The starting design is an 82-residue minibinder with an acidic middle stretch and runs of arginine at both ends, and the modelling finds no reliable way to seat it on its target, a MerR family transcriptional regulator from the Terrabacteria group.

Target sequence: MRIGQLAAASGVTTKAIRFYEKAGVLPAPARQASGYRQYDHGAIERLAFVRAAQAAGLTLRQITDVVSARENSGPPCQHVVDLLEQHAGSLERRIAELTALLAQVRRLGHRATTLDPAQCHPSQVCHVIPPSDVGTPSS

Starting binder: RRRRRRSEQEEIMEELWDLMLEAVIALGDPELDRKLERFLQQDNGDDDDDDFNDPRFFQKLMEILEFFLERRRRRRRRRRRR

Computed backbone of the complex, before any changes:
């Protein structure tokens, strides 16, 4: 089923479904040749489990651990705990970097709202901030 | 509208979502998780795929995450000082 059908069947918004998928508590769906996500009926059961676990006070981290243990089987090793802590540290660094990028995007987004949002290509903004001479393209 | 025109913005938004969600998971903060869940489960009425590509929607989530990151930074700074 498509994500909209899953949302209707589970009572979970499509945004929440995408969030749970990215968080790892919902398995990555199969992709169709068109690239859109296809979910099976097991996704409905998984979402019900996730919602019940969150209502019981489990964090997303704890739910992710439970889901991984059910699928993988092996007992969690000290190495997995260490890797998760290192991963968290790496993510904090990425978040700091992304926060700085987001601050720049907010400034660019604010300018783009006053200018022409269709002309701002984020892929071309790697080291280029809109120069003052780029008001409108010549036409 | 049936082709790749949305793919660049979609790609950037997906990367931002991935990074944000990895951070949320790594923090393991139940208050953060509850705030995000409540925000994601709000009745949007217009719950399209376009919300996933809406930078304002992402900014709102980042404001929530940034609050917890700022708290963590200030706690680290305090520990270092004395």
């Amino acid at each position: 089923m498509r994500i909209g059908q899953l949302a209707a069947a589970s009572g979970v918004t499509t945004k929440a479904i995408r969030f749970y998928e990215k968080a790892g508590v919902l398995p990555a769906p199969a992709r169709q040749a068109s690239g859109y996500r296809q979910y099976d009926h097991g996704a409905i059961e998984r979402l019900a489990f996730v919602r019940a676990a969150q209502a019981a006070g489990l964090t997303l981290r704890q739910i992710t651990d439970v889901v991984s243990a059910r699928e993988n089987s092996g007992p969690p090793c000290q190495h997995v705990v260490d890797l998760l802590e290192q991963h968290a540290g790496s993510l904090e660094r990425r978040i700091a970097e992304l926060t700085a990028l987001l601050a720049q995007v907010r400034r660019l987004g604010h300018r783009a709202t006053t200018l022409d949002p269709a002309q701002c290509h984020p892929s071309q903004v790697c080291h280029v901030i809109p120069p003052s001479d780029v008001g409108t393209p010549s036409s | 509208r049936r082709r790749r025109r949305r793919s660049e913005q979609e790609e950037i938004m997906e990367e931002l979502w991935d990074l944000m969600l990895e951070a949320v998971i790594a923090l393991g903060d139940p208050e953060l998780d509850r705030k995000l869940e409540r925000f994601l489960q709000q009745d949007n009425g217009d719950d399209d795929d376009d919300d996933f590509n809406d930078p304002r929607f992402f900014q709102k989530l980042m404001e929530i995450l940034e609050f917890f990151l700022e708290r963590r930074r200030r706690r680290r700074r305090r520990r270092r000082r004395r």

Every structure and binding outcome here comes from computation, with nothing measured. Each round makes replacements in the baseline, meaning the best design so far.

In round 1, E14D with E66D makes predicted binding no different. Each shortens an acidic side chain, in helices 1 and 4 respectively. The binder still has no definite placement, so there are no contacts to compare, and the baseline stays.

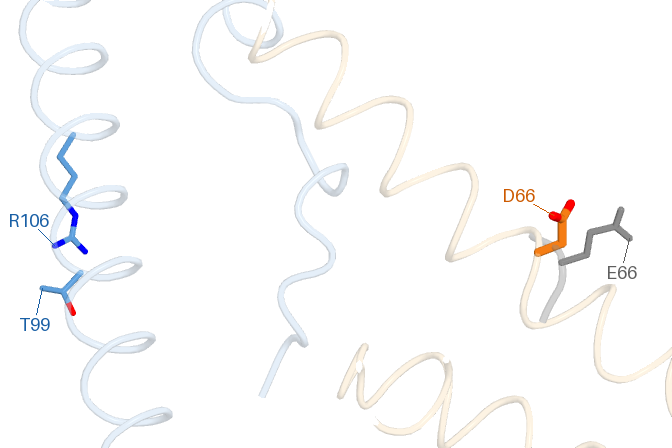
E66D near target T99 and R106, with the old side chain gray, the new one orange and target residues blue. The close-ups each come from a single predicted structure, whose polar contacts are dashed; the text goes by what most predictions agree on, which may be fewer bonds.

In round 2, the F58W and L69I variant's predicted affinity sinks below the baseline. Both replacements keep helix 4 hydrophobic while changing side-chain shape. With neither design reliably docked, contacts cannot explain the drop.

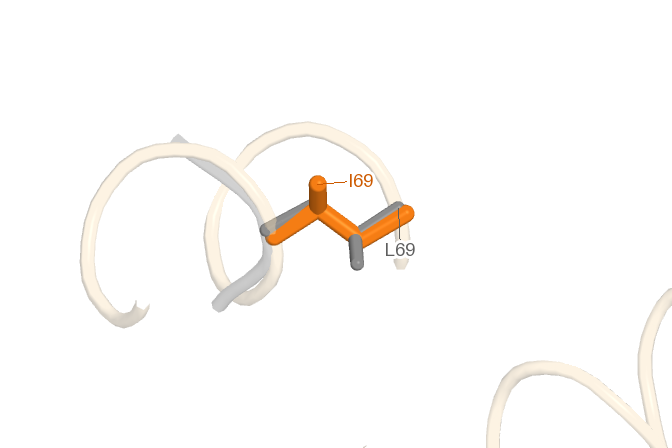
L69I, with no target residue close enough to draw.

Round 3 tries L21I with I25L, and predicted binding is greatly improved. A well-defined pose appears, with helix 1 laying I21 against target F19, K22 and A23, and L25 against target L60. Leucine and isoleucine differ only in where they branch, so the gain plausibly comes from shape fit, though neither replacement is tested alone. This becomes the baseline.

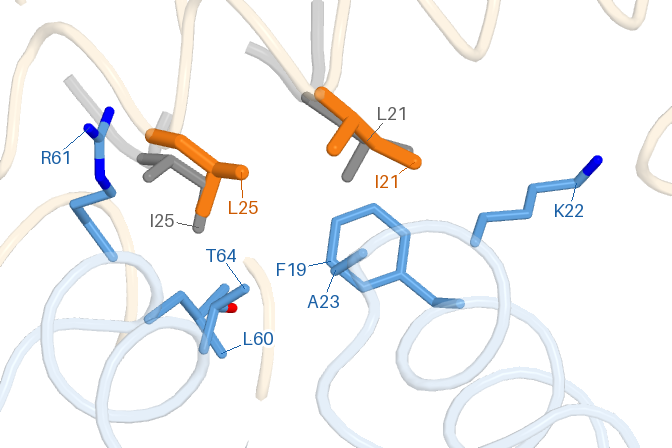
L21I and I25L with target F19, K22, A23, L60, R61 and T64.

Carrying N44Q, D46K and R76E in round 4, the binder is predicted to bind about as well as the baseline. Loop position 44 loses a faint touch on target K15, while 46 and 76 make no lasting contact before or after. The pose shifts, but these positions seem to contribute little here, and the baseline stands.

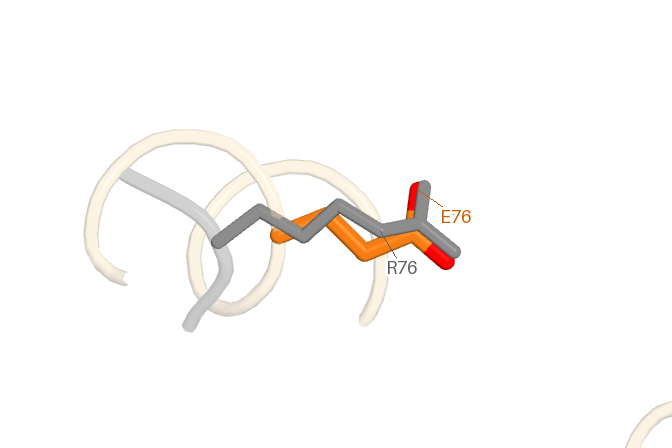
R76E, with no target residue in drawing range.

Round 5's D33N with R76A is a large loss for predicted binding, and the pose becomes uncertain. In the baseline, D33 on helix 2 rests against target T59 and L60 and hydrogen-bonds to the L60 backbone. R76 has no stable contact and has just tolerated a charge reversal, so suspicion falls on D33N.

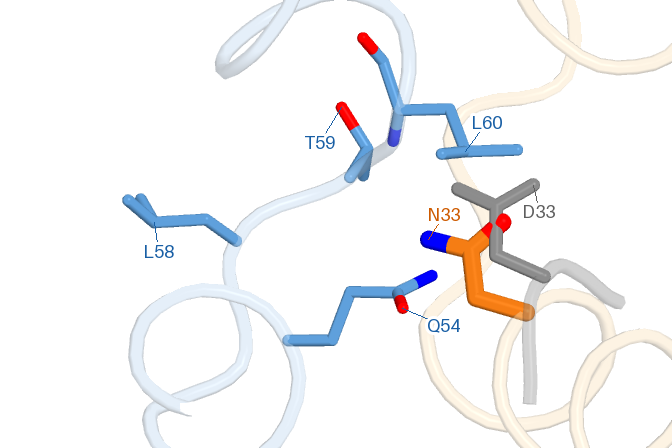
D33N beside target Q54, L58, T59 and L60.

In round 6, F52D with R72F makes predicted binding much weaker, leaving no dependable pose. The F52 ring on helix 3 lies among target K15, R18, F19 and K22, whereas R72 holds no contact. Aspartate might seem suited to such basic neighbours, but lysine and arginine also have long hydrocarbon stems, which a ring probably covers far better.

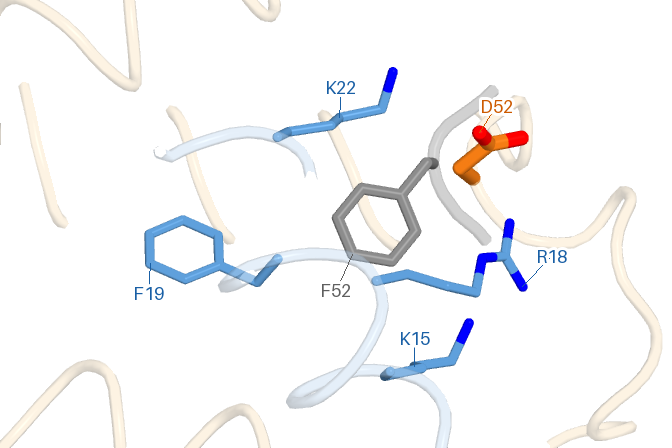
F52D among target K15, R18, F19 and K22.

In round 7, the D33N and N44Q variant's predicted affinity falls far below the baseline, again without a settled pose. N44 only grazes target K15, and N44Q was tolerated in round 4, which strengthens the case against D33N. Asparagine is nearly the same size as aspartate, so I infer that the charged carboxylate matters, as the better acceptor for a backbone NH.

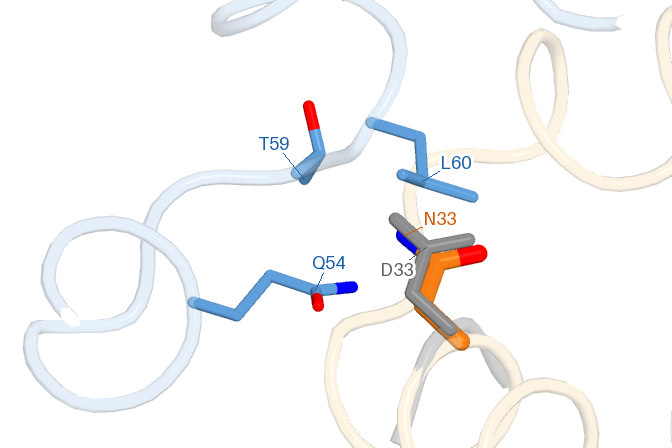
D33N next to target Q54, T59 and L60.

Round 8 combines I21F, D33Q and L40F, and predicted binding is sharply reduced. No clear pose survives. Besides disturbing the contacts at 21 and 33, this enlarges L40 on helix 2, which sits against target A16 and F19 and hydrogen-bonds through its backbone to target T13. The rings may crowd the interface, but losing D33 could be enough by itself.

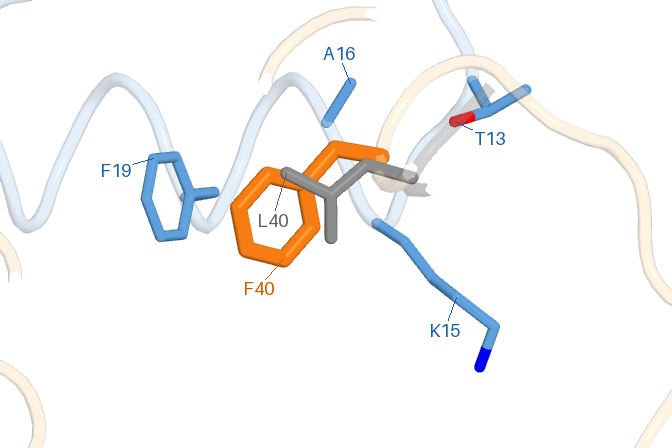
L40F with target T13, K15, A16 and F19.

With L25N, L40A and R76S in round 9, the binder is predicted to be far weaker than the baseline and has no reliable placement. Asparagine puts a polar group where L25 met target L60, and alanine removes most of the side chain that reached target A16 and F19. Lost hydrophobic contact is the likely cause, since R76 sits outside the interface.

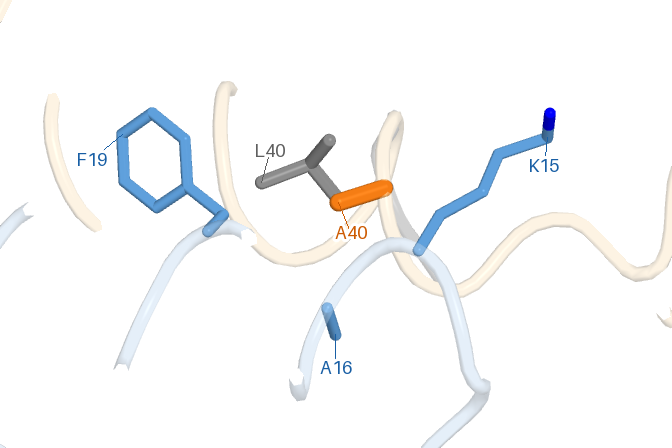
L40A facing target K15, A16 and F19.

In round 10, L25I with R73K is a loss for predicted binding. The pose shifts, and residue 25 trades target L60 for target A23 and R61. Position 73 makes no sustained contact either way. Since this undoes half of round 3, it suggests that leucine's branching suits position 25 better.

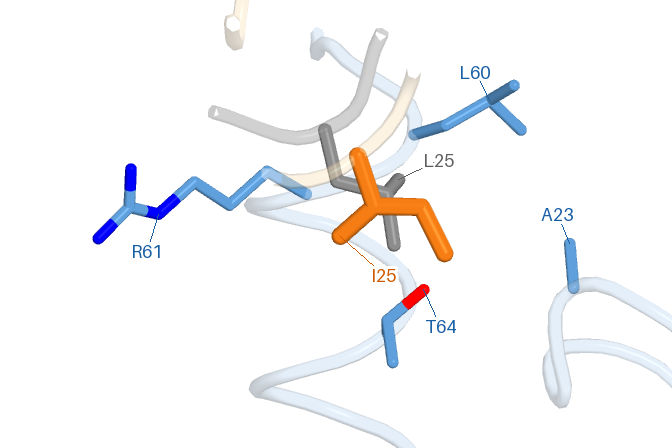
L25I with target A23, L60, R61 and T64.

In round 11, E14D with F52Y makes predicted binding stronger. Residue 14 just brushes target K22 in either form. Y52 keeps the ring's contacts with target K15, R18, F19 and K22 and adds hydrogen bonding to the backbone of K15 and F19. That makes the tyrosine the likelier contributor, although it is not isolated. Both replacements join the baseline.

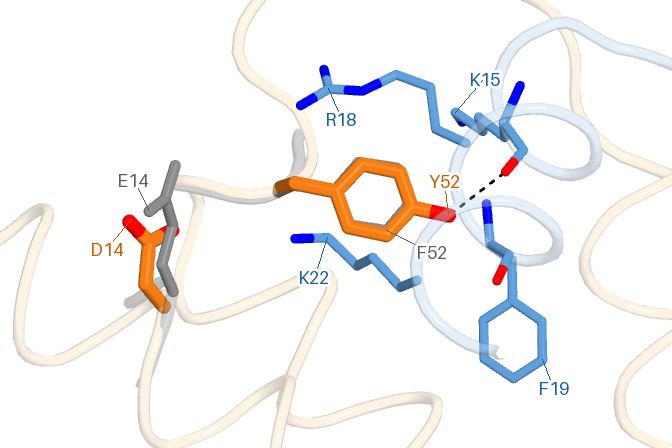
F52Y and E14D with target K15, R18, F19 and K22.

In round 12, the L27F and F58I variant's predicted affinity drops far below the baseline, and its placement becomes doubtful. Neither original residue, in helix 1 or helix 4, has a persistent target contact. The interface offers no explanation, though the binder's own packing may be disturbed.

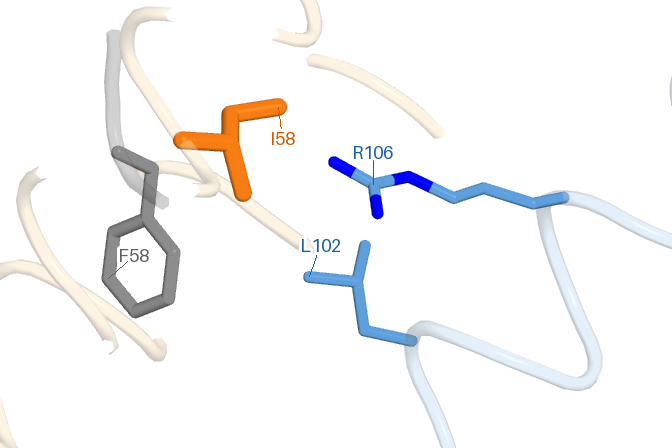
F58I near target L102 and R106.

After A26M and L40G in round 13, predicted binding is heavily reduced, with no trustworthy pose. A26 on helix 1 only skims target L84 and A88, while L40 now lies against target K15, A16 and F19. Glycine removes that side chain and tends to destabilize helices, so it is my main suspect, though methionine could also be too bulky.

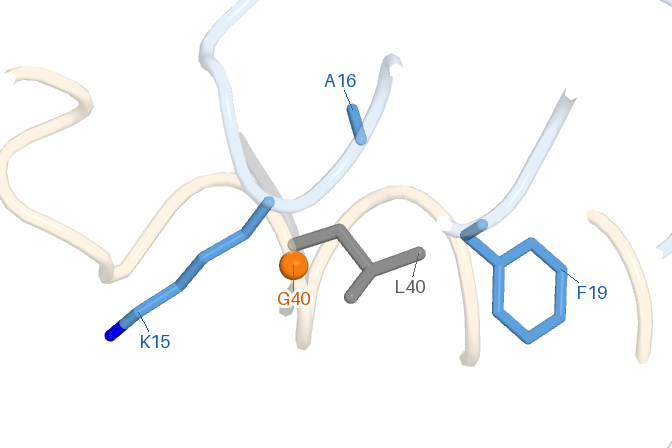
L40G beside target K15, A16 and F19.

Bearing I12A, M13W and D50N in round 14, the binder is predicted to be much weaker than the baseline. None of these positions touches the target consistently, before or after. The damage appears elsewhere: binder Q41 loses its hydrogen bond to the target G11 backbone, and binder L61 comes off target F19. The effect looks indirect.

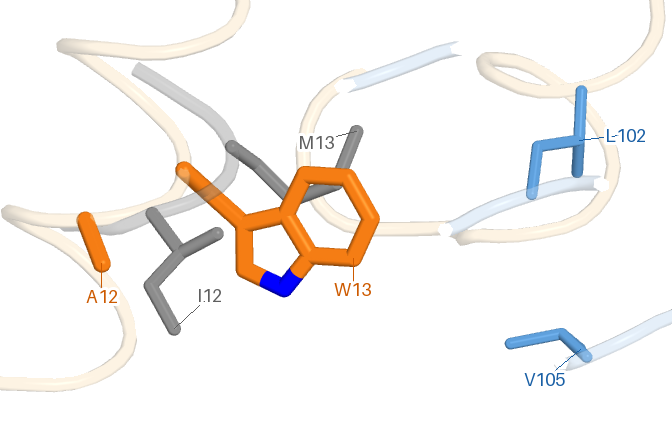
I12A and M13W near target L102 and V105.

Round 15's L61R with L69K is a major loss for predicted binding, leaving the pose unresolved. On helix 4, L61 contacts target F19 and L69 contacts target E92. Lysine could in principle pair with that glutamate, but exchanging leucines for charged residues probably costs hydrophobic packing, both against F19 and within the binder.

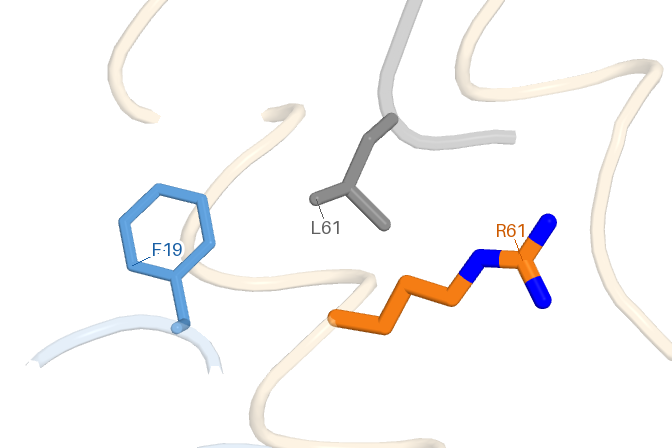
L61R beside target F19.

In round 16, L65W with E66S makes predicted binding far weaker, and no firm pose emerges. L65 has no regular target contact and E66 scarcely reaches target T99, so the contacts say little. Tryptophan may simply fit poorly at this point in helix 4.

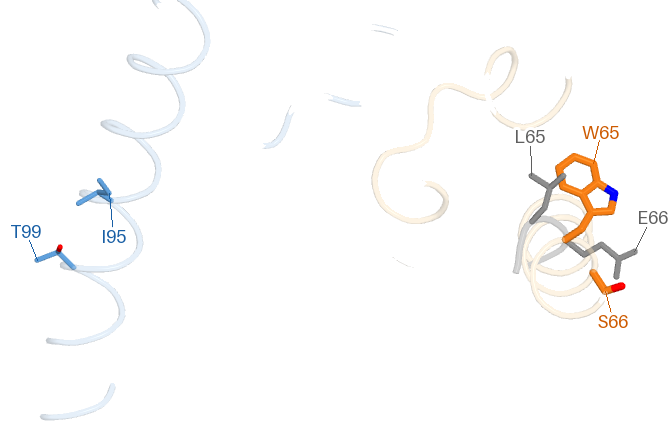
L65W and E66S near target I95 and T99.

In round 17, the E22K and L40A variant's predicted affinity sinks well below the baseline, and the binder loses its defined position. E22 on helix 1 rests against and hydrogen-bonds to target H87, which lysine may not reproduce. L40A again trims the side chain facing target K15, A16 and F19. Either could be responsible.

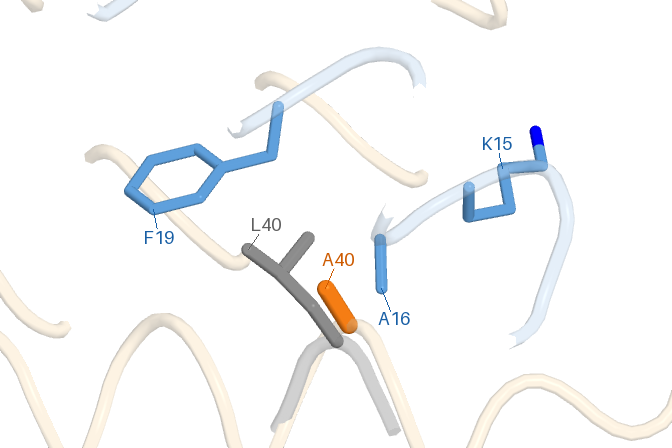
L40A with target K15, A16 and F19.

Round 18 brings L19R, E37I and D46K, and predicted binding is improved. Binder residue 19 gives up marginal contact with target L91 and R94. On helix 2, E37 hardly reached target Y20 and Q54, whereas I37 nestles against target F19 and Y20, a sensible setting for a hydrophobic side chain. K46, previously uninvolved, hydrogen-bonds through its backbone to target K15.

The pose also shifts: binder R34 meets target Q54, binder D49 forms a salt bridge with target R18, and binder Y52 stops packing against target F19. I37 is an appealing explanation, especially as D46K brought no evident gain in round 4, but the credit cannot be divided. All three enter the baseline.

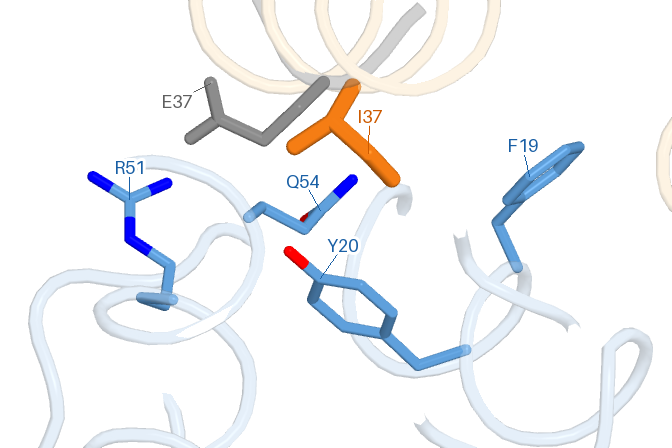
E37I with target F19, Y20, R51 and Q54.

With I37T, K46S and Y52D in round 19, the binder is predicted to be considerably weaker than the baseline. T37 still contacts target F19 and Y20 and adds Q54, while S46 exchanges the hydrogen bond to target K15 for a light touch on T14. D52 forms salt bridges with target R18 and K22, and binder D43 gains one with target K15. However, the tyrosine's hydrogen bonds and its packing on K15 and R18 are gone, and binder W17 and L61 both leave target F19. As in round 6, charge pairing seems a poor substitute for the ring.

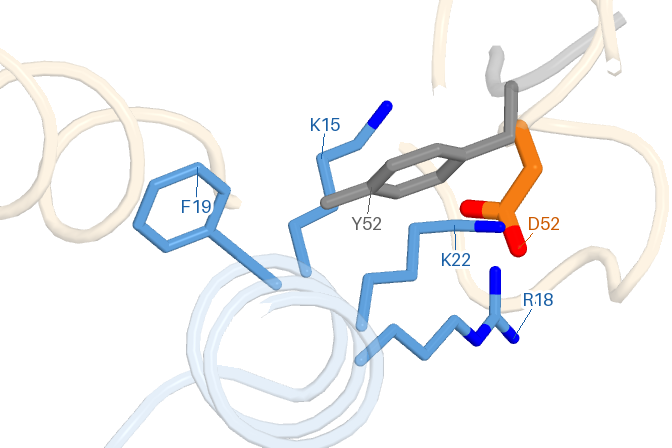
Y52D among target K15, R18, F19 and K22.

The best design overall is the one from round 18, carrying E14D, L19R, L21I, I25L, E37I, D46K and F52Y. It has a well-defined modelled interface and is predicted to bind far better than the start.

Final binder: RRRRRRSEQEEIMDELWDRMIEAVLALGDPELDRKLIRFLQQDNGKDDDDDYNDPRFFQKLMEILEFFLERRRRRRRRRRRR

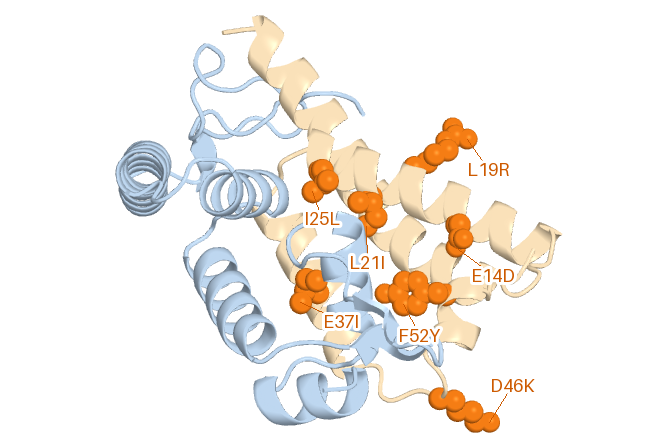
The final complex, with the target pale blue, the binder pale orange and side chains that differ from the start as orange spheres.

For this target, the predictions favor a hydrophobic cradle around its F19, built from binder W17, I21, L36, I37, L40 and L61, with binder L25 reaching the target's L60 and R61. Shape appears to matter, as leucine fares better than isoleucine at binder position 25, and every variant that changes L40 does badly, though always alongside other replacements.

Around that core, the predictions favor aspartate at binder position 33 for the target's L60 backbone, and an aromatic ring, preferably tyrosine, at 52 among the target's K15, R18 and K22. In the final model, binder Q41 hydrogen-bonds to target G11 and T13, and binder D49 and D51 pair with target R18 and K15, though these three are never varied. The things to avoid are neutralizing D33, trading the ring at 52 for a charge, shrinking or charging the hydrophobic contacts, and assuming that hydrophobic residues away from the interface are free to change.